# Designing a minibinder against a response regulator domain

The target is a response regulatory domain-containing protein from an unclassified Acidobacteriota bacterium. Domains of this family typically relay signals in bacterial two-component systems. Every structure and outcome below is computed; none is measured.

Target sequence: MDKKLPVLVVDDEESLLQVIREALEGYGYRVDTATNCRDALSQIRHTPYEMVILDLLLPDMNGFVLSQEIGRIRPRLKERILFISAVLFGQTTVDHLNAMGAGFLSKPFETTSLVQAVNRISGLTPTA

Starting binder, a 64-residue minibinder: SEIEKILRLADAGESTEALARAFSYLGDVMKIPNRRERREGREEAIALIDYLFDKIDERERERQ

Computed backbone of the complex, before any changes:
């Protein structure tokens, strides 16, 4: 995979961040991590990212609000958000989350499903 | 209550603010130590979020 921009993973579960990092790095991705919304926004302001993997439940701000803030700072990045959550939302919510960004994965997920989603989103033209 | 405030925002057409508050409410509920209270609050918050998205869909159809 010929990628120039890193992937940002935002989740407060440090052990999950390590698992995701290892899986994506094994496929050649560069990965940055953040455990809260403030840190994630700081990184997004300073670094162009290919995409963001975003947990909807974070300790300082909910991931829905973070997705709106990302849209203000980096409009094209909002279209490359993969939402994840341990919460079992209704289908209407899942459909909207899929439409707002680039996809949604319920926790727990197989690392192969995560990598497949990241490959699909990264396959979108990053410079257009 | 917070739910009443959220519902008033939705009724006024402030859908994004209502959703933002509803997701925050869900986050607060997930921090409740008591398992039964947490489950009940989670179910309520999930239903609220689903309702808010349904209202958005309704408003979009009405504008058509």
């Amino acid at each position: 995979m010929d990628k120039k921009l890193p992937v940002l993973v935002v989740d407060d579960e440090e052990s999950l961040l390590q698992v995701i990092r290892e899986a994506l790095e094994g496929y050649g991705y560069r990965v940055d991590t953040a455990t809260n919304c403030r840190d994630a926004l700081s990184q997004i302001r300073h670094t162009p990212y290919e995409m963001v993997i975003l947990d909807l439940l974070l300790p300082d701000m909910n991931g829905f609000v973070l997705s709106q803030e990302i849209g203000r700072i980096r409009p094209r990045l909002k279209e490359r958000i993969l939402f994840i959550s341990a919460v079992l939302f209704g289908q209407t919510t899942v459909d909207h989350l899929n439409a707002m960004g680039a996809g949604f994965l319920s926790k727990p997920f197989e690392t192969t499903s995560l990598v497949q989603a990241v490959n699909r989103i990264s396959g979108l033209t990053p410079t257009a | 209550s917070e739910i009443e405030k959220i519902l008033r925002l939705a009724d006024a057409g402030e859908s994004t603010e209502a959703l933002a508050r509803a997701f925050s409410y869900l986050g607060d509920v997930m921090k409740i130590p008591n398992r039964r209270e947490r489950r009940e609050g989670r179910e309520e918050a999930i239903a609220l979020i689903d309702y808010l998205f349904d209202k958005i869909d309704e408003r979009e159809r009405e504008r058509q």

## The site

The target offers a mostly greasy surface. F64, V65, Q68, Q91, T92, T93, H96, L97 and M100 sit in its helices; L56, L57, N62, V87, L88, F89 and G90 sit in its loops.

The binder meets this surface with two helices. On helix 2, L19, A20 and F23 lie against F64, S24 hydrogen-bonds to N62, and L26 and M30 cover L57. On helix 3, I46 rests on V87 and F89, I49 on T93, and F53 on T93 and H96. D50, D54 and D57 hydrogen-bond to T93, T92 and H96 in turn. This is the first template, and each design below is compared with the template of its moment.

## Design 1: T16->L, S24->N, I49->Q, D50->V

In this model, T16->L, S24->N, I49->Q and D50->V together appear to leave the binder much worse at binding the target. In the template, S24 bonds to N62, I49 lies on T93, and D50 bonds to T93 through both its side chain and the target's backbone. The variant has no dependable predicted placement, so its new contacts can't be read. Valine can't replace the side-chain hydrogen bonds of D50, a plausible part of the loss. The template stays.

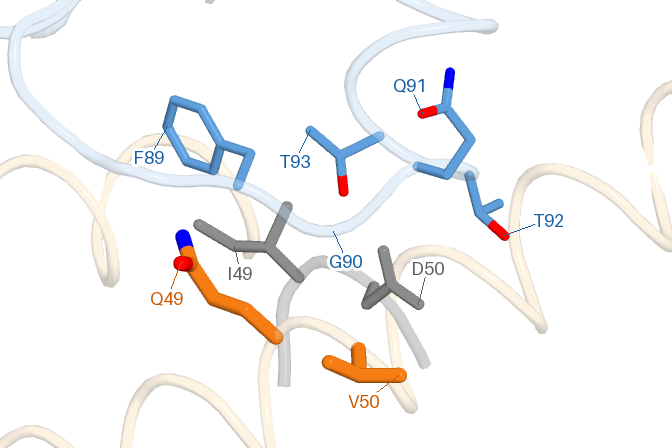
D50->V and I49->Q, laid onto the earlier design's pose, near target F89, G90, Q91, T92 and T93; old side chains are gray, new ones orange and the target's blue. Here and below, any dashes link polar atoms that lie close in one sampled model; the text follows the consensus of the predictions, so the two can differ.

## Design 2: L19->F, M30->F, D54->Y

Against the running best, L19->F, M30->F and D54->Y likely lose on binding, by a wide margin. F19 still covers F64, and F30 keeps L57 while adding V87. At position 54, the hydrogen bond to T92 gives way to a marginal touch. Nearby, I49 shifts from T93 to F89, and D50 trades the backbone of T93 for that of G90. Swapping a small acid for a bulky aromatic may disturb this end of helix 3, though the three edits aren't separated. The template stays.

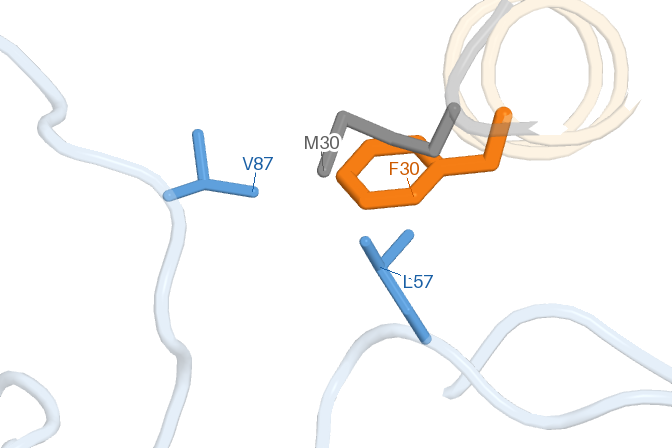
M30->F beside target L57 and V87.

## Design 3: L26->F, K31->R, F53->L

The complex formed by the target and the binder bearing L26->F, K31->R and F53->L is likely far looser than with the running best. L26 starts out against L57, V87 and F89, and F53 against T93 and H96, while K31 is only marginally near P59. The model finds no reliable pose for the variant. Leucine lacks the aromatic face that F53 offers H96, one possible reason among three edits. The template stays.

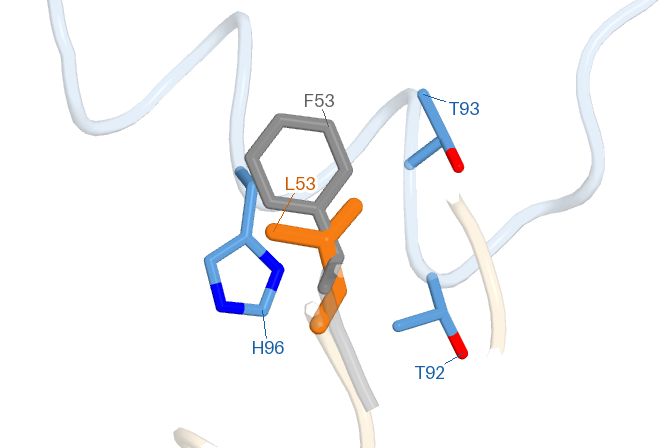
F53->L near target T92, T93 and H96.

## Design 4: A20->G, I46->T, D54->E

Versus the running best, the A20->G, I46->T, D54->E variant is probably the stronger binder. G20 keeps its backbone hydrogen bond to N62 but gives up F64. T46 stays on F89 and leaves V87, which R42 now covers. E54 rests on T92 without the former hydrogen bond, and M30 drops L57. On paper the contacts look thinner, so they don't explain the gain, and no edit can be singled out. All three carry forward into the new template.

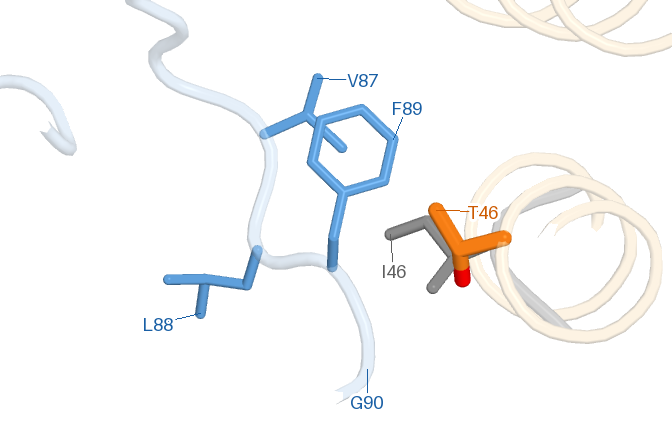
I46->T near target V87, L88, F89 and G90.

## Design 5: F23->L, K31->H, E54->L, D57->H

In this model, F23->L, K31->H, E54->L and D57->H together appear to leave the binder much worse at binding the target. F23 is the template's broadest hydrophobic contact, touching L56, N62, F64 and F89. E54 rests on T92, and D57 hydrogen-bonds to H96. None of the replacements can be placed with confidence. Leucine is smaller than phenylalanine and not aromatic, so it may fill this patch poorly. The template stays.

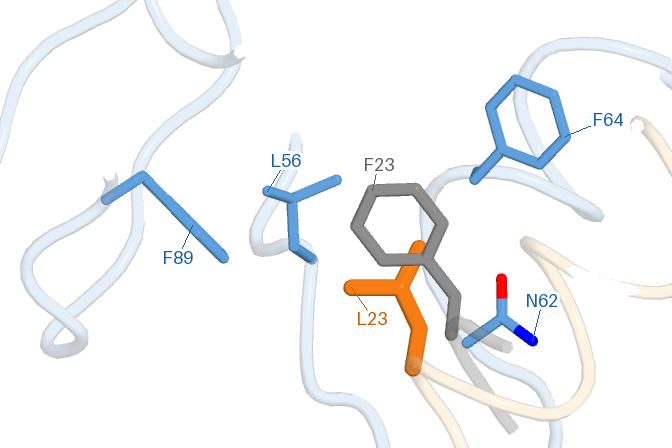
F23->L near target L56, N62, F64 and F89.

## Design 6: G20->A, S24->N, M30->Q, F53->M

Against the running best, G20->A, S24->N, M30->Q and F53->M likely lose on binding, again heavily. Most contacts survive: A20 regains F64, N24 still bonds to N62, and M53 keeps T93 and H96 while its backbone bonds to H96. Q30 moves from V87 to L57, and D50 turns from the backbone of T93 to that of G90. A polar amide at position 30 suits greasy L57 less well than methionine, which may contribute. The template stays.

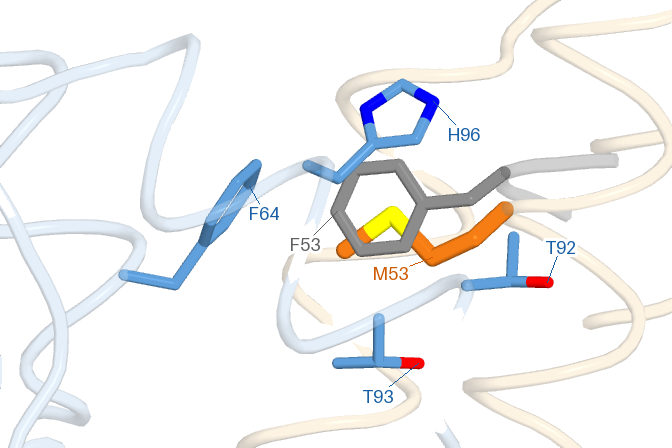
F53->M near target F64, T92, T93 and H96.

## Design 7: F23->M, L26->F, F53->L, E54->M

The complex formed by the target and the binder bearing F23->M, L26->F, F53->L and E54->M is likely much looser than with the running best. The edits touch the helix 2 core over F64, F89 and V87 as well as the helix 3 contacts with T92, T93 and H96. The predicted pose is too uncertain to show what replaces them. Two aromatic rings are lost, at 23 and 53, and the ring added at 26 evidently doesn't compensate. The template stays.

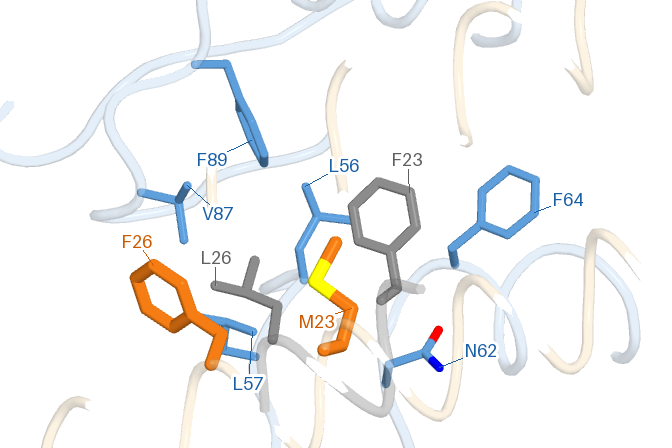
F23->M and L26->F near target L56, L57, N62, F64, V87 and F89.

## Design 8: G20->A, S24->D, E43->R, I49->L

Versus the running best, the G20->A, S24->D, E43->R, I49->L variant is probably the stronger binder. A20 keeps its backbone bond to N62 and regains F64; D24 also bonds to N62. L49 swaps T93 for F89, and R43 has no steady target contact. Elsewhere, T16 reaches F64, M30 recovers L57, and the backbone of D50 bonds to T93. The fuller contacts fit the gain, but the edits aren't separated. All four carry forward.

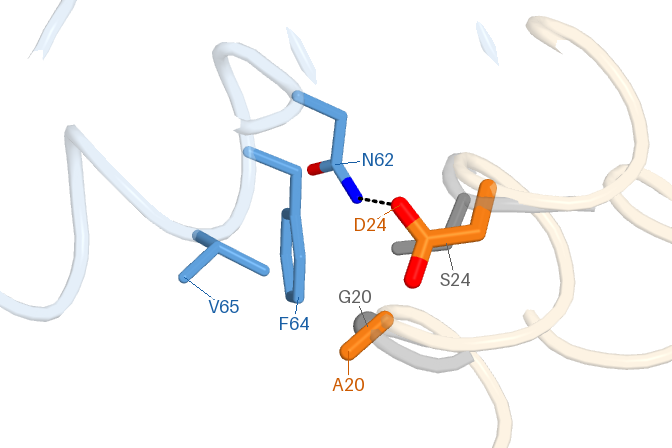
G20->A and S24->D near target N62, F64 and V65.

## Design 9: L7->R, T16->I, E60->A

In this model, L7->R, T16->I and E60->A together appear to leave the binder no better or worse at binding the target. Positions 7 and 60 lack steady target contacts before and after. I16 keeps the T16 contacts with F64 and Q68, so its extra greasy bulk seems to add little. The template stays.

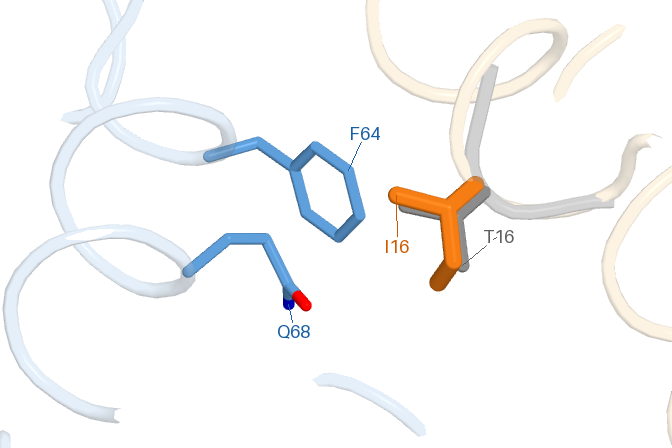
T16->I near target F64 and Q68.

## Design 10: D24->S, T46->I, L49->I, E54->D

Against the running best, D24->S, T46->I, L49->I and E54->D likely lose on binding, and badly. S24 still bonds to N62, and I46 even adds V87 to F89. But I49 leaves F89 for T93, D54 hardly reaches T92, and D50 loses T92 and its backbone bond to T93. T16 also lets go of F64. The weakened grip around T92 and T93 fits the result, without showing which edit causes it. The template stays.

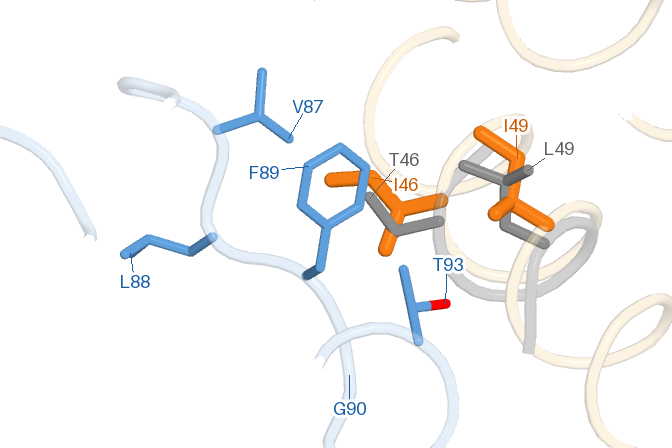
T46->I and L49->I near target V87, L88, F89, G90 and T93.

## Design 11: L26->F, G27->L, R42->E, D57->Q

The complex formed by the target and the binder bearing L26->F, G27->L, R42->E and D57->Q is likely far looser than with the running best. F26 adds L57, and L27 newly covers L57, L58 and N62. In exchange, E42 loses V87, Q57 loses its hydrogen bond to H96, T16 leaves F64, and F23 leaves N62. A bulky leucine in place of glycine may push helix 2 out of its best position. The template stays.

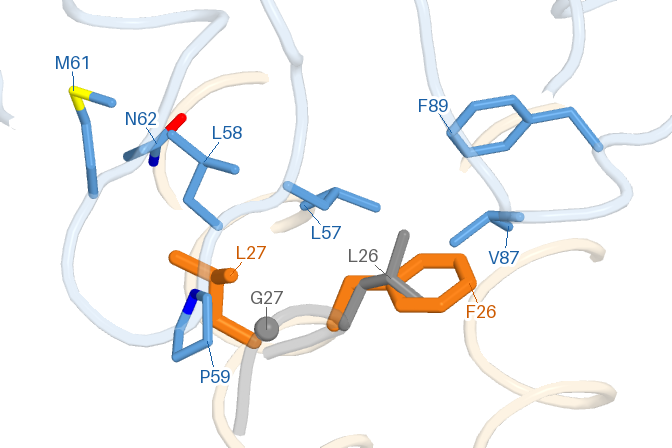
L26->F and G27->L near target L57, L58, P59, M61, N62, V87 and F89.

## Design 12: L7->K, R42->H, E60->A

Versus the running best, the L7->K, R42->H, E60->A variant is probably an equally good binder. H42 exchanges the R42 contact with V87 for L88, including a hydrogen bond to its backbone. Positions 7 and 60 remain without steady contacts. One contact seems to stand in for the other. The template stays.

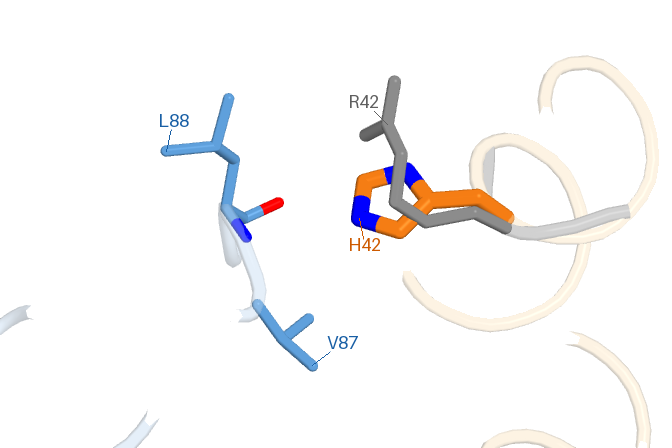
R42->H near target V87 and L88.

## Design 13: A20->L, L26->F, F53->Y

In this model, A20->L, L26->F and F53->Y together appear to leave the binder much worse at binding the target. L20 covers F64 and V65 but loses the backbone bond to N62. F26 holds V87 and F89; Y53 holds T93 and H96 but not M100. T16 loses F64 and Q68, and F23 loses L56. Larger side chains on helix 2 may crowd its neighbors. The template stays.

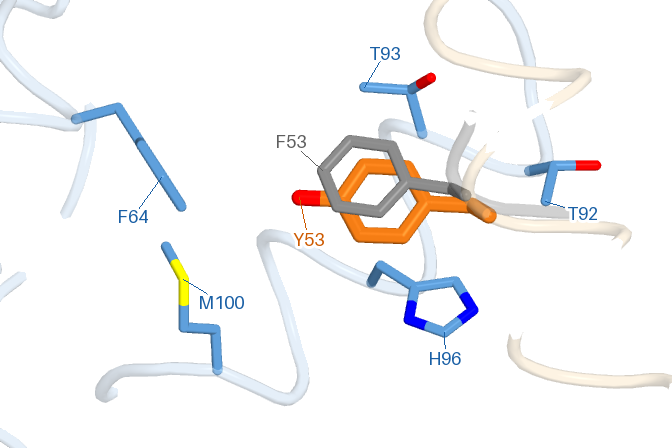
F53->Y near target F64, T92, T93, H96 and M100.

## Design 14: F23->T, D24->Q, T46->I, E54->Y

Against the running best, F23->T, D24->Q, T46->I and E54->Y likely lose on binding by a large margin. The template has F23 on L56, N62, F64 and F89, D24 bonded to N62, T46 on F89 and E54 on T92. No trustworthy pose emerges for the variant. Threonine is small and partly polar, a poor substitute for a ring in a greasy patch. The template stays.

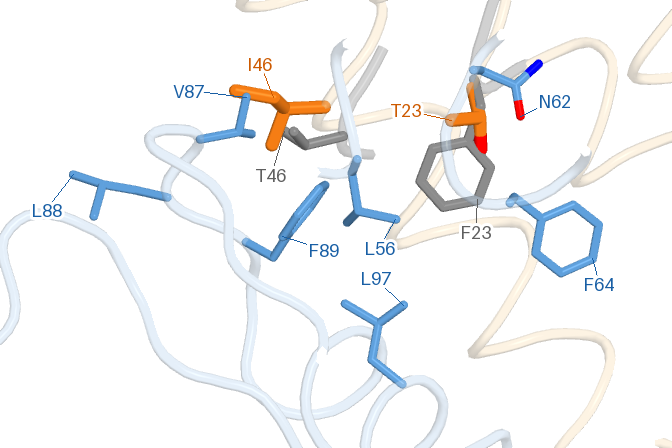
F23->T and T46->I near target L56, N62, F64, V87, L88, F89 and L97.

## Design 15: L19->S, D24->E, L26->Y, F53->A

The complex formed by the target and the binder bearing L19->S, D24->E, L26->Y and F53->A is likely much looser than with the running best. L19 covers F64, L26 covers V87 and F89, and F53 spans T93, H96 and M100. The replacements have no settled placement. Serine and alanine remove much of the hydrophobic bulk at 19 and 53, which may matter. The template stays.

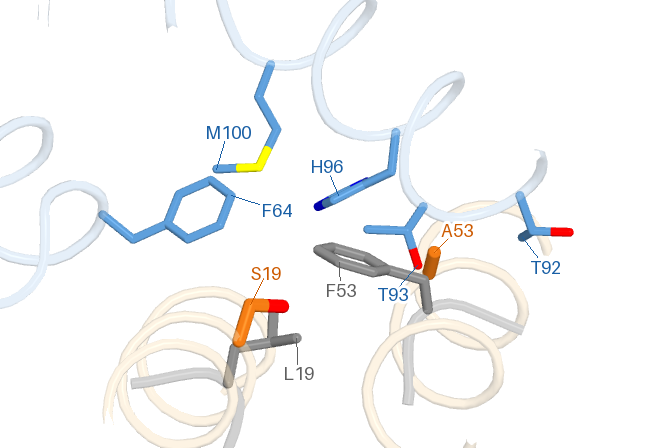
F53->A and L19->S near target F64, T92, T93, H96 and M100.

## Design 16: D24->S, R42->M, F53->Y

Versus the running best, the D24->S, R42->M, F53->Y variant is probably an equally good binder. S24 keeps the bond to N62 and M42 keeps V87. Y53 holds T93 and H96 but leaves M100. Tyrosine preserves the aromatic ring, which may be why the change is tolerated. The template stays.

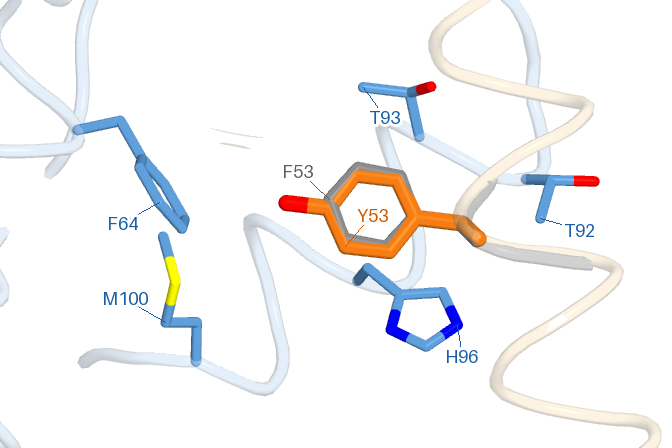
F53->Y, in the design with D24->S and R42->M, near target F64, T92, T93, H96 and M100.

## Design 17: D28->A, T46->V, F53->Y

In this model, D28->A, T46->V and F53->Y together appear to leave the binder no better or worse at binding the target. Position 28 has no steady target contact. V46 stays on F89, and Y53 again keeps T93 and H96 without M100. Valine is close to threonine in size, consistent with an even swap. The template stays.

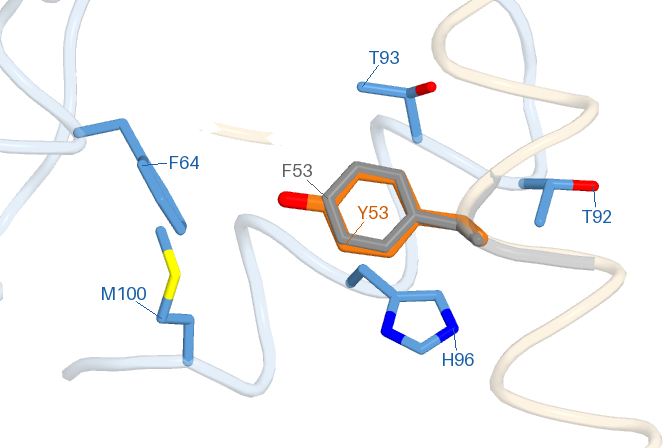
F53->Y, in the design with D28->A and T46->V, near target F64, T92, T93, H96 and M100.

## Design 18: I32->M, T46->V, F53->Y, E62->A

Against the running best, I32->M, T46->V, F53->Y and E62->A likely tie on binding. Positions 32 and 62 make no steady target contact, and V46 and Y53 behave as before. K31 gains a hydrogen bond to the backbone of P59, while T16 loses Q68, M30 loses V87 and D50 loses T92. These shifts may roughly cancel. The template stays.

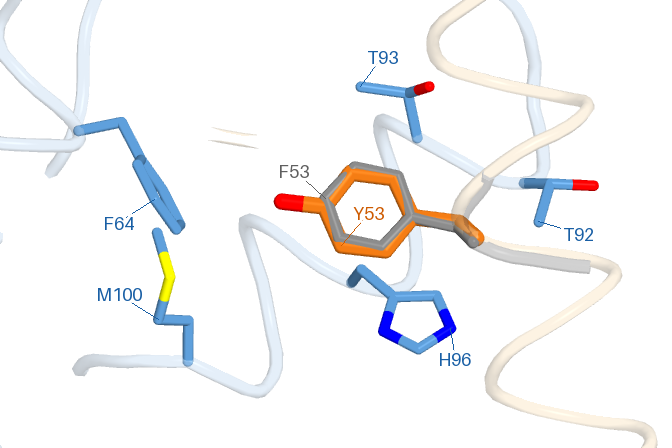
F53->Y, in the design with I32->M, T46->V and E62->A, near target F64, T92, T93, H96 and M100.

## Design 19: A20->L, L26->I, R42->Y, D50->E

The complex formed by the target and the binder bearing A20->L, L26->I, R42->Y and D50->E is likely far looser than with the running best. E50 bonds to T92, T93 and the backbone of G90, but the backbone bond from position 50 to T93 is gone. Y42 adds L88. L20 loses the backbone bond to N62, I26 has only weak contacts, T16 leaves F64 and Q68, and F23 leaves L56. The new polar contacts evidently don't offset the damage on helix 2. The template stays.

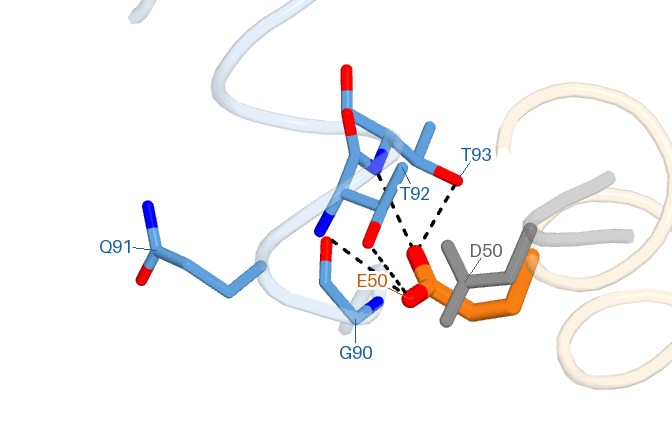
D50->E near target G90, Q91, T92 and T93.

## The final design

The overall best is the template set by design 8. Relative to the start it carries S24->D, E43->R, I46->T, I49->L and D54->E, with A20 restored, and it is predicted to bind far better than the starting binder.

Final sequence: SEIEKILRLADAGESTEALARAFDYLGDVMKIPNRRERREGRREATALLDYLFEKIDERERERQ

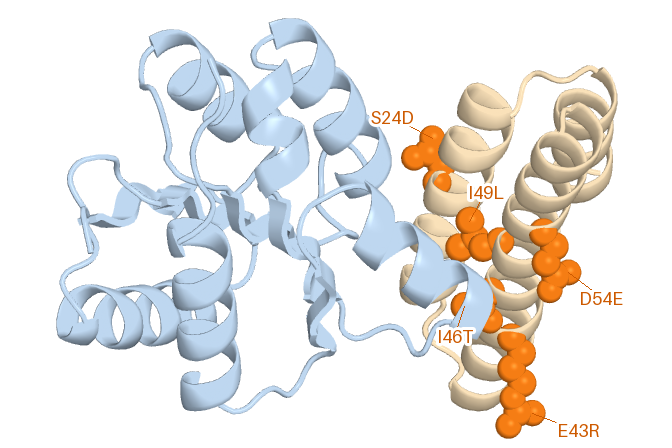
The whole final complex, with the target pale blue, the binder pale orange and the side chains that differ from the start shown as orange spheres.

## What this target wants from a binder

The predictions favor a hydrophobic helix 2 set against F64, F89, L57 and V87. Phenylalanine at 23 is the anchor: leucine, methionine and threonine all appear in designs predicted far worse, though always alongside other edits. Leucine at 26 follows the same pattern against phenylalanine, tyrosine and isoleucine. Position 20 favors a small residue whose backbone can reach N62; both designs with leucine there lose that bond and fare badly. At 24, aspartate or serine can serve N62, while asparagine, glutamine and glutamate appear only in losing sets.

On helix 3, position 53 favors an aromatic ring over T93 and H96. Tyrosine ties in three designs, while leucine, methionine and alanine appear only in heavy losses. Aspartate at 50 is best kept for T93, since valine and even glutamate accompany large losses. Threonine or valine suits 46, leucine is the favored choice at 49, and glutamate at 54 sits in both improved designs. Position 42 is more forgiving: arginine, histidine and methionine all serve, but glutamate and tyrosine come with losses.

The predictions advise against trimming the aromatic anchors, crowding helix 2 at 20 or 27, and judging a design by added contacts alone. Because the edits came in groups, these single-position lessons remain inferences.